# Side-chain preferences at a nanobody interface with a DUF6194 protein

A surface that mixes charged and hydrophobic groups poses a chemical problem: a binder must cover the nonpolar parts without stripping water from charges it cannot pair. The site considered here, on a DUF6194 domain-containing protein from Bacteroidota, is such a surface, with acidic, basic, aromatic and aliphatic side chains spread over strands and loops. The binder is a nanobody with three complementarity-determining loops, CDR1 to CDR3.

Target sequence: MKIEEIKNYLLQNFDNLQLAEAENDLFFMHKKNDKLPFATLITKDNEYDAVSNLNREGFFRLNFPVDKDTFESLFKELPTGKKLEAFMHIGIDFTKEDTLMPHPTYGSMNWVCIVNPSRKTFETLIVKHLKQSYQKIN

Starting nanobody: QGQLVESGGGLVQPGGSLRLSCADAGDTFRYGAMAWYRQAPGKERELVARIWFRNYITYADFVKGRFTISRDNAKSTLYLQMNSLKPEDTAMYYCARGDGFSLDFAYWGQGTRVTVSA

Computed backbone of the complex, before any changes:
């Protein structure tokens, strides 16, 4: 999928989101709980986050939180680190497309990420988790 | 326990420089919002600088251009480089951290004193 399709889906299917932008990164904030993003779309590497090699034409990473039970079910065989960057150095290939992964930095807070999801993966897997996460915030 | 420990304060002449450090002494979240606040005698605590997410930075209008916030994730340390110090910068300087991505700063250090005197 293209990033604009995901952006439009989020804004059209979740009533109480407001879009914020910083450094070409997109933040989908819930209007009633603006302390945490509902989801983010990032399109470039920076000094602090370069593991997905996003400095390629048309590449982006969708990032969002899930609940603890969902995270543990998705990643049963991975270590349960509580420290930041716990998932960054355990051998995950964060450049892999269309694959739901722990967030490299915030996986310890039950954040997941996916690079350039296919339409099938987005519609059959990602949408389900986004809807569950949206209801938890509301 | 996330404990924040400030250091690097002291006495300095006008026009001088100091580098403040804020170490995470515990197992705390380092990529959330972090900030420096200051409180001069008889004044309310005020934001000096904030760093958020992927190093998005905000400075208070009064310190922009003279101070630089940064962080070193390998050392779990937040910094404030203060240049061209003025007597009105005299204050207790506090490190603060949000809970996760929150901009409601829930965790505070005990502070480090900066005195700028002629």
């Amino acid at each position: 999928m293209k990033i604009e399709e995901i952006k439009n889906y989020l804004l059209q299917n979740f009533d109480n989101l407001q879009l914020a932008e910083a450094e070409n990164d997109l933040f989908f904030m819930h209007k009633k709980n603006d302390k945490l993003p509902f989801a983010t779309l990032i399109t470039k590497d920076n000094e602090y986050d370069a593991v997905s090699n996003l400095n390629r034409e048309g590449f982006f990473r969708l990032n969002f939180p899930v609940d603890k039970d969902t995270f543990e079910s998705l990643f049963k065989e991975l270590p349960t680190g509580k420290k930041l960057e716990a998932f960054m150095h355990i051998g995950i290939d964060f450049t892999k497309e269309d694959t739901l992964m722990p967030h490299p930095t915030y996986g310890s807070m039950n954040w997941v990420c996916i690079v350039n999801p296919s339409r099938k993966t987005f519609e059959t897997l990602i949408v389900k988790h986004l809807k569950q996460s949206y209801q938890k915030i509301n | 326990q996330g404990q924040l420990v400030e250091s690097g304060g002291g006495l300095v002449q006008p026009g001088g420089s100091l580098r403040l450090s804020c170490a995470d002494a515990g197992d705390t979240f380092r990529y959330g919002a972090m900030a420096w606040y200051r409180q001069a005698p008889g004044k309310e605590r005020e934001l000096v600088a904030r760093i958020w997410f992927r190093n998005y930075i905000t400075y208070a209008d009064f310190v922009k251009g003279r101070f630089t916030i940064s962080r070193d994730n390998a050392k779990s340390t937040l910094y404030l480089q203060m240049n061209s110090l003025k007597p009105e910068d005299t204050a207790m300087y506090y490190c603060a951290r949000g809970d996760g991505f929150s901009l409601d700063f829930a965790y505070w250090g005990q502070g480090t004193r900066v005195t700028v005197s002629a």

All structures and mutational effects come from computational prediction, not from measurement. Each step makes one mutation in the template, the best nanobody so far. Residues are numbered sequentially along each chain, not by an antibody scheme.

## The CDR2 arginine and the CDR3 loop

Step 1 is Arg54Glu, in CDR2. The arginine forms salt bridges with target Asp25 and Asp49, rests against Ile42 and hydrogen bonds with Asn46 and the Lys44 backbone, although it also lies near the like charge of target Arg61. The predicted effect is negative, and the starting design remains the template. The variant has no reliable binding mode, plausibly because a carboxylate is repelled by the aspartates that suit arginine.

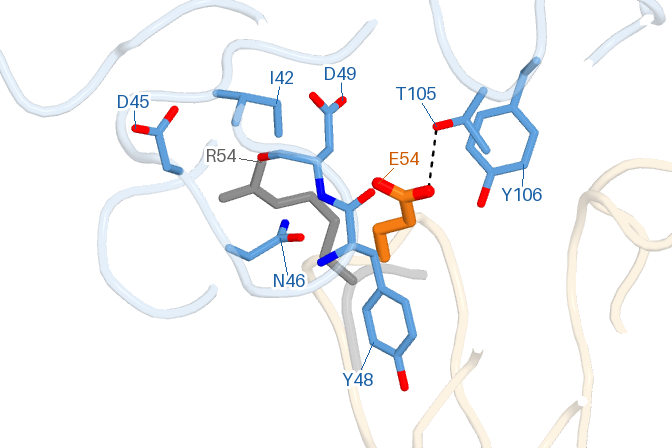
Arg54Glu with target Ile42, Asn46 and Asp49, showing the old side chain in gray, the new one in orange and target residues in blue. In every panel, a dashed line is a polar contact in that particular model; the text goes by what most predictions agree on, which may be fewer bonds.

Step 2, Phe101Pro, replaces a CDR3 ring that lies against target Leu36, Pro37, Tyr106 and Trp111. Its predicted effect is positive, and Pro101 enters the template. Proline keeps only the Leu36 and Tyr106 contacts, but the nanobody shifts: its Thr28 reaches target Leu84, and its Leu103 forms a backbone-to-backbone hydrogen bond with target Lys35. Proline restricts backbone rotation and may hold the loop in a shape that allows this pairing.

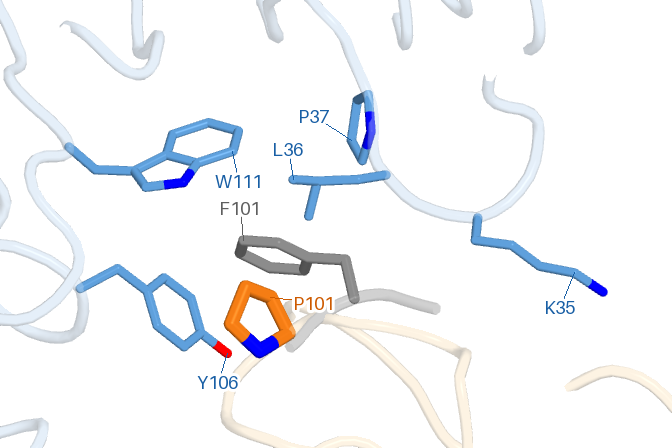
Phe101Pro beside target Lys35, Leu36, Pro37, Tyr106 and Trp111.

Step 3 applies Arg54Glu to the new template, where the arginine still pairs with target Asp25 and Asp49 but is no longer close to Arg61. The predicted effect is again negative, so arginine stays. The glutamate variant cannot be placed with confidence, which suggests that the charge mismatch survives the shift in orientation.

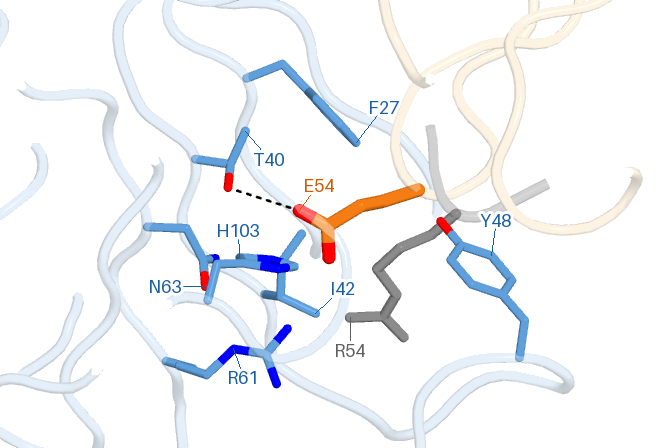
Arg54Glu with target Phe27, Ile42, Tyr48 and Arg61.

In step 4, Gly100Tyr adds a ring to a CDR3 position that only grazes target Leu84 and Tyr106. The mutation has a negative predicted effect and is dropped. Its contacts are uncertain. There may be too little room for tyrosine, or the loop may need backbone angles most accessible to glycine.

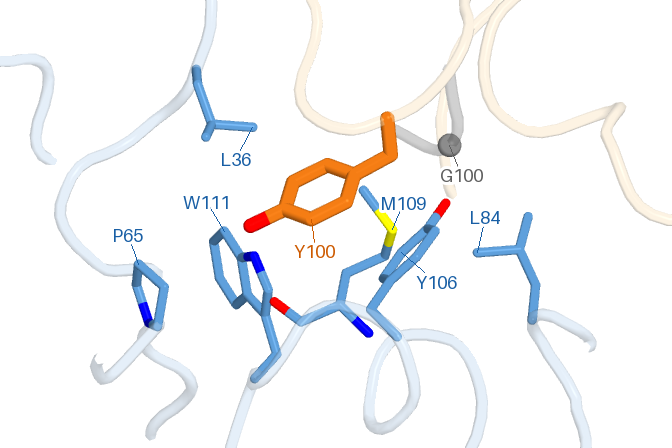
Gly100Tyr, superposed on the template's pose, near target Leu36, Leu84 and Tyr106.

Step 5, Pro101Gly, removes the ring that touches target Leu36 and Tyr106. The predicted effect is negative, and the template keeps proline. No dependable pose emerges. Glycine offers neither a nonpolar side chain nor a restrained backbone, and either loss could account for the result.

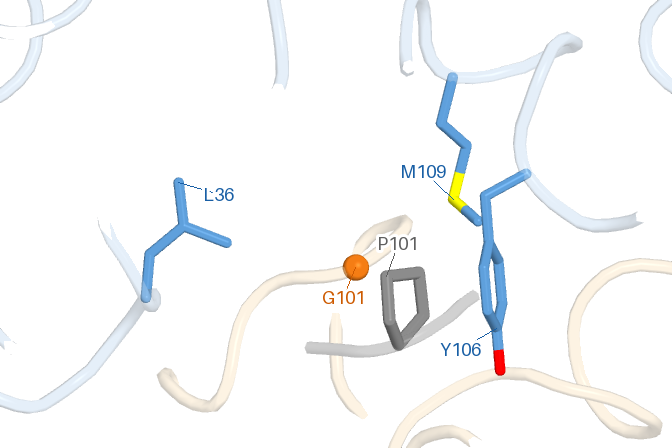
Pro101Gly next to target Leu36, Tyr106 and Met109.

Step 6 is Arg54Pro. Besides pairing with the target's aspartates, the arginine hydrogen bonds to target Asn46 through its own backbone. Here the predicted effect is negative, leaving the template unchanged, and the variant's position on the target is unresolved. Like glutamate, proline lacks the positive charge and long reach of arginine, which is the simplest shared explanation; it may also distort CDR2.

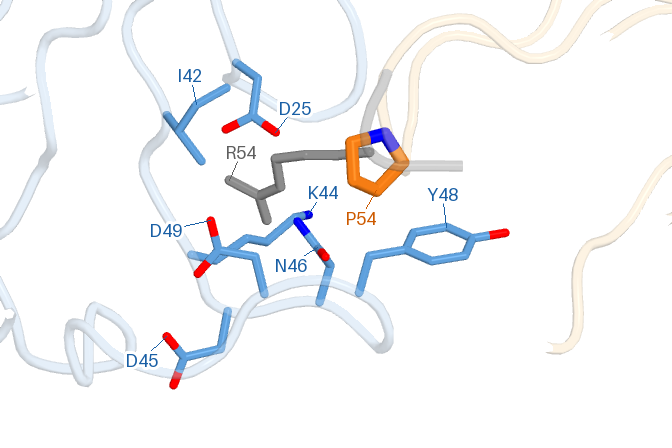
Arg54Pro among target Asp25, Ile42, Lys44, Asn46 and Asp49.

## CDR2 and CDR1 against the aromatic surface

In step 7, Tyr56Phe removes the hydroxyl from a CDR2 residue that contacts target Ala22, Glu23, Asp25 and Phe27 and hydrogen bonds to Asp25. The predicted effect is about neutral, and the mutation is not carried forward. Phenylalanine retains only the Ala22 contact. Elsewhere, binder Trp52 meets target Met29, binder Arg71 hydrogen bonds to target Tyr48, and binder Arg54 trades some contact with target Asn46 and Asp49 for packing against Asp25. These gains and losses may roughly cancel.

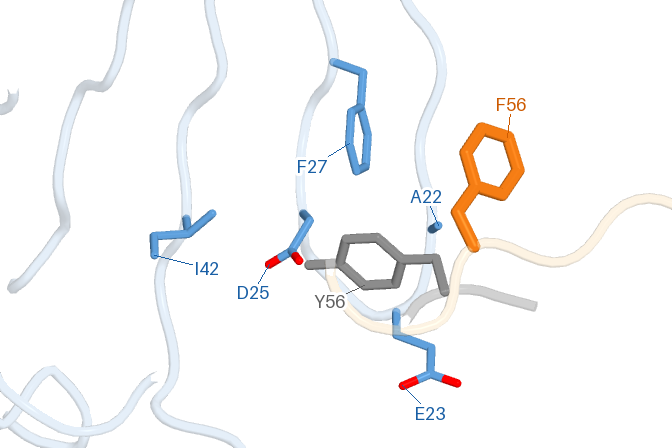
Tyr56Phe with target Ala22, Glu23, Asp25 and Phe27.

Step 8, Asn55Tyr, alters the adjacent CDR2 residue, which leans on target Tyr48. The predicted effect is strongly negative, and asparagine is retained. The variant has no convincing placement. Although an aromatic neighbor might seem to invite ring stacking, this position may depend on the particular shape and polarity of asparagine.

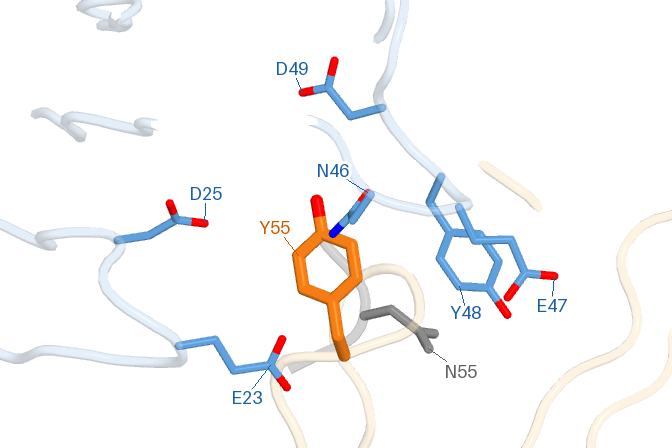
Asn55Tyr, overlaid on the template's pose, near target Glu23, Asp25 and Tyr48.

Step 9 makes Phe53Arg in CDR2, where the phenyl ring sits among target Phe27, Pro37, Thr40, Tyr106 and Trp111. With a negative predicted effect, it is set aside. The arginine's contacts cannot be assigned reliably, but moving a charged group out of water into this largely nonpolar patch is likely to be costly.

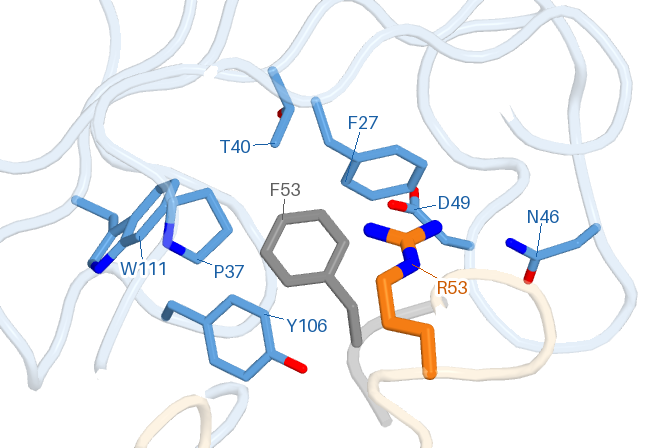
Phe53Arg amid target Phe27, Pro37, Thr40, Tyr106 and Trp111.

Step 10 turns to CDR1 with Tyr31Thr. The tyrosine touches target Glu85 and Thr105, and its backbone hydrogen bonds to target Tyr106. The predicted effect is essentially neutral, so tyrosine remains. Threonine lies against target Thr105 and Tyr106 and preserves the backbone bond, suggesting that the large ring is dispensable in this template.

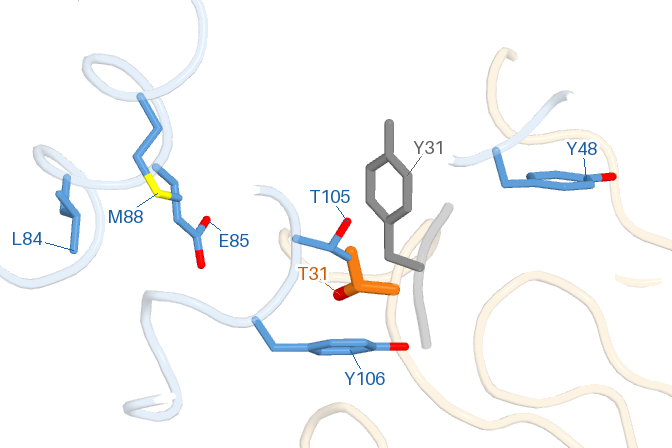
Tyr31Thr beside target Leu84, Glu85, Thr105 and Tyr106.

## Around target Lys35 and Tyr48

In step 11, Leu103Tyr changes the CDR3 residue that rests on target Lys35 and pairs with its backbone. The predicted effect is negative, and the template stands. No trustworthy arrangement is obtained; one possibility is that the bulkier, rigid side chain holds the two backbones apart.

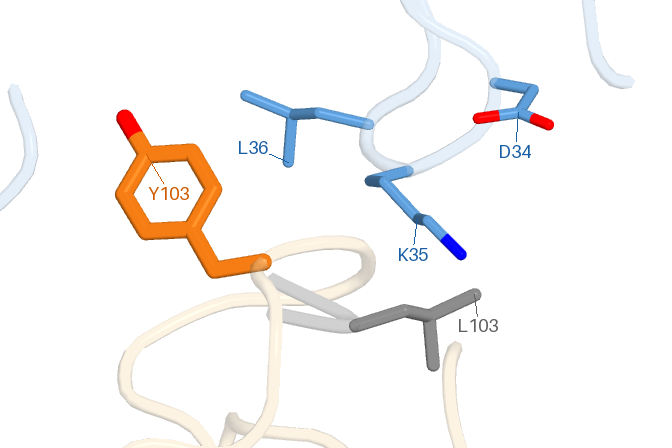
Leu103Tyr, superposed on the template's pose, with target Asp34, Lys35 and Leu36.

Step 12, Asn55Trp, puts an indole in place of the amide next to target Tyr48. Its predicted effect is large and negative, and it is discarded. As with tyrosine at this position, the binding mode is undefined, consistent with a large ring being a poor substitute for a compact polar group.

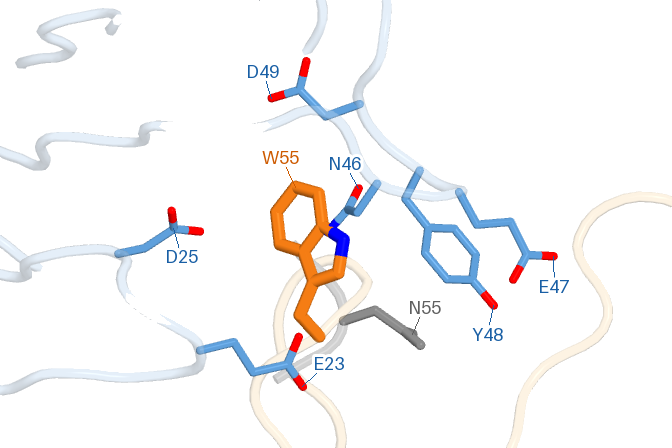
Asn55Trp, overlaid on the template's pose, near target Glu23, Asn46 and Tyr48.

Step 13, Asn55Ile, replaces the same neighbor of target Tyr48 with a nonpolar residue closer to asparagine in size. The predicted effect is negative, though less so than for the aromatic residues, and Asn55 stays. The pose is again uncertain. Bulk is probably not the whole explanation, since isoleucine also lacks the amide and branches close to the backbone, limiting its conformations.

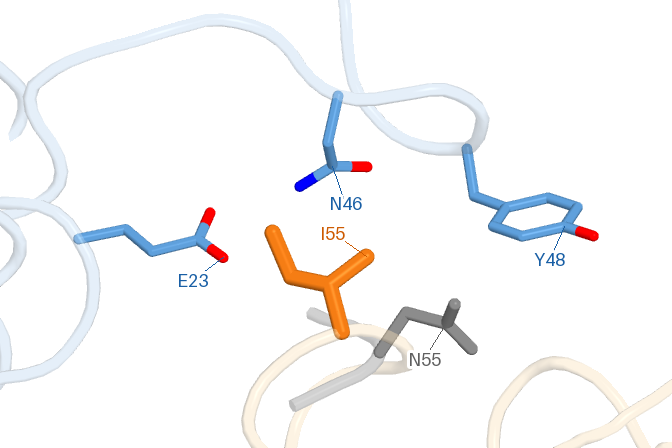
Asn55Ile with target Glu23, Asn46 and Tyr48.

Step 14 is Ser102Tyr, at a CDR3 position in only glancing contact with target Lys35 and Leu36. The predicted effect is close to neutral, and serine is kept. Tyrosine reaches target Leu36 and Met109 and hydrogen bonds to Trp111, while binder Pro101 exchanges its contact with target Leu36 for one with Met109. The contacts alone do not explain why these additions bring no net benefit.

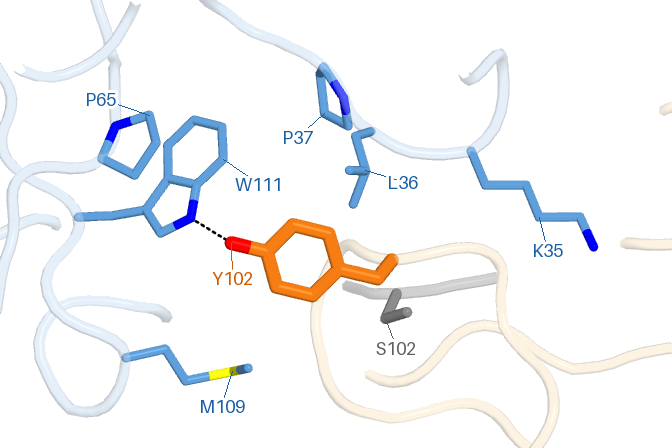
Ser102Tyr near target Lys35, Leu36, Met109 and Trp111.

Step 15, Leu103Ala, shortens the side chain lying against target Lys35. The predicted effect is strongly positive, and Ala103 joins Pro101 in the template. Alanine preserves both the packing and the backbone hydrogen bond with Lys35. Binder Arg50 gains a salt bridge to target Asp34, binder Trp52 a hydrogen bond to the Lys35 backbone, and binder Arg30 a contact with target Tyr48. Meanwhile, binder Arg54 loses its contacts with target Asn46 and its packing against Asp49. Taken with Leu103Tyr, this suggests that a small side chain lets the nanobody settle more favorably against this target loop.

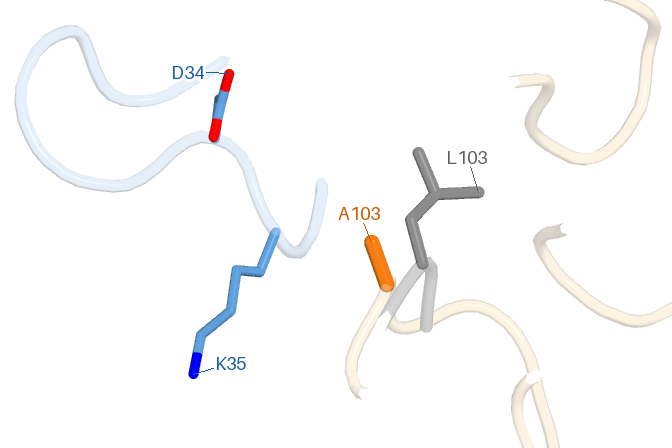
Leu103Ala beside target Asp34 and Lys35.

## CDR2 along the target's strands

Step 16 is Asn55Ser. In the current template, the asparagine hydrogen bonds to target Glu23. The mutation has a strongly negative predicted effect and is not adopted. Serine touches Glu23 and hydrogen bonds to target Asp25 instead. Binder Phe53 and Arg54 gain some packing, but Arg54 loses its salt bridge to target Asp49, and binder Trp52 its bond to the target Lys35 backbone. Since smaller, branched and aromatic replacements all fare worse, asparagine probably helps set the geometry of CDR2.

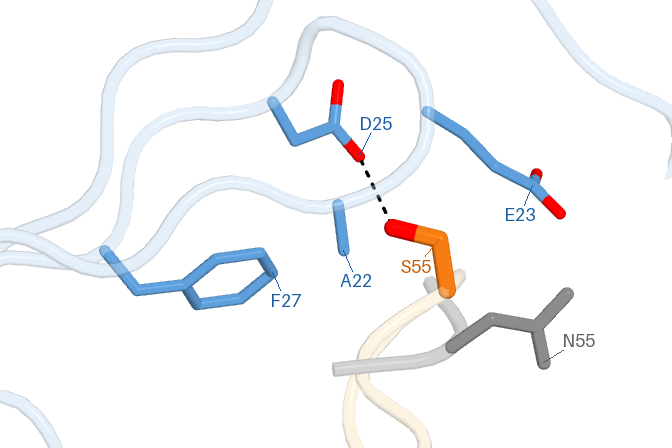
Asn55Ser with target Ala22, Glu23, Asp25 and Phe27.

Step 17, Tyr56Leu, replaces a ring that now lies on target Ala20, Phe27 and Met29. The predicted effect is positive, and Leu56 is carried into the template. Leucine contacts target Ala22, Phe27 and Met29, while binder Trp52 gains contact with Met29 and binder Ser102 with target Leu36. An aliphatic side chain may fit this nonpolar strand surface better. The neutral Tyr56Phe result hints that shape matters more than removal of the hydroxyl, although it comes from an earlier template.

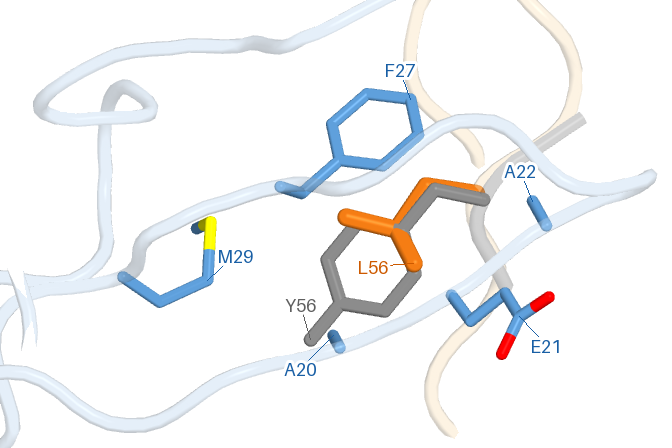
Tyr56Leu against target Ala20, Ala22, Phe27 and Met29.

## The interface as a whole

The best design combines Phe101Pro, Leu103Ala and Tyr56Leu. It ranks far above the starting nanobody, and its interface is predicted with moderate confidence.

Final nanobody: QGQLVESGGGLVQPGGSLRLSCADAGDTFRYGAMAWYRQAPGKERELVARIWFRNLITYADFVKGRFTISRDNAKSTLYLQMNSLKPEDTAMYYCARGDGPSADFAYWGQGTRVTVSA

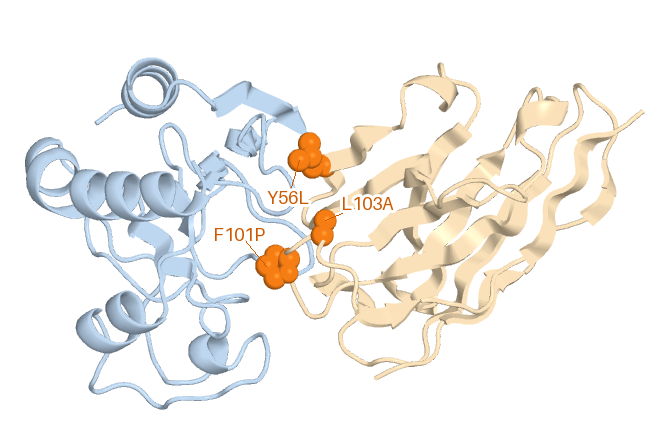
The final complex, with the target in pale blue, the nanobody in pale orange and the mutated side chains as orange spheres.

The predictions favor a CDR2 that matches both chemistries of the site: arginine at position 54 for target Asp25 and Asp49, phenylalanine at 53 for the patch around target Phe27, Pro37 and Tyr106, and leucine at 56 for the nonpolar strand surface. Asparagine is preferred at 55, apparently for its influence on the loop.

In CDR3, they favor glycine at 100, proline at 101 and a small residue at 103, whose backbone pairs with target Lys35. Binder Asp104 and Trp52 engage the same lysine, and binder Arg50 pairs with target Asp34 beside it. CDR1 covers target Leu84, Glu85, Thr105 and Tyr106. Binder positions 31 and 102 appear more permissive, each accepting either tyrosine or a small hydroxyl-bearing residue.

The changes to avoid, on these predictions, are losing the arginine at 54, placing a positive charge at 53, replacing Asn55, loosening position 101 with glycine, and adding aromatic bulk at 100 or 103.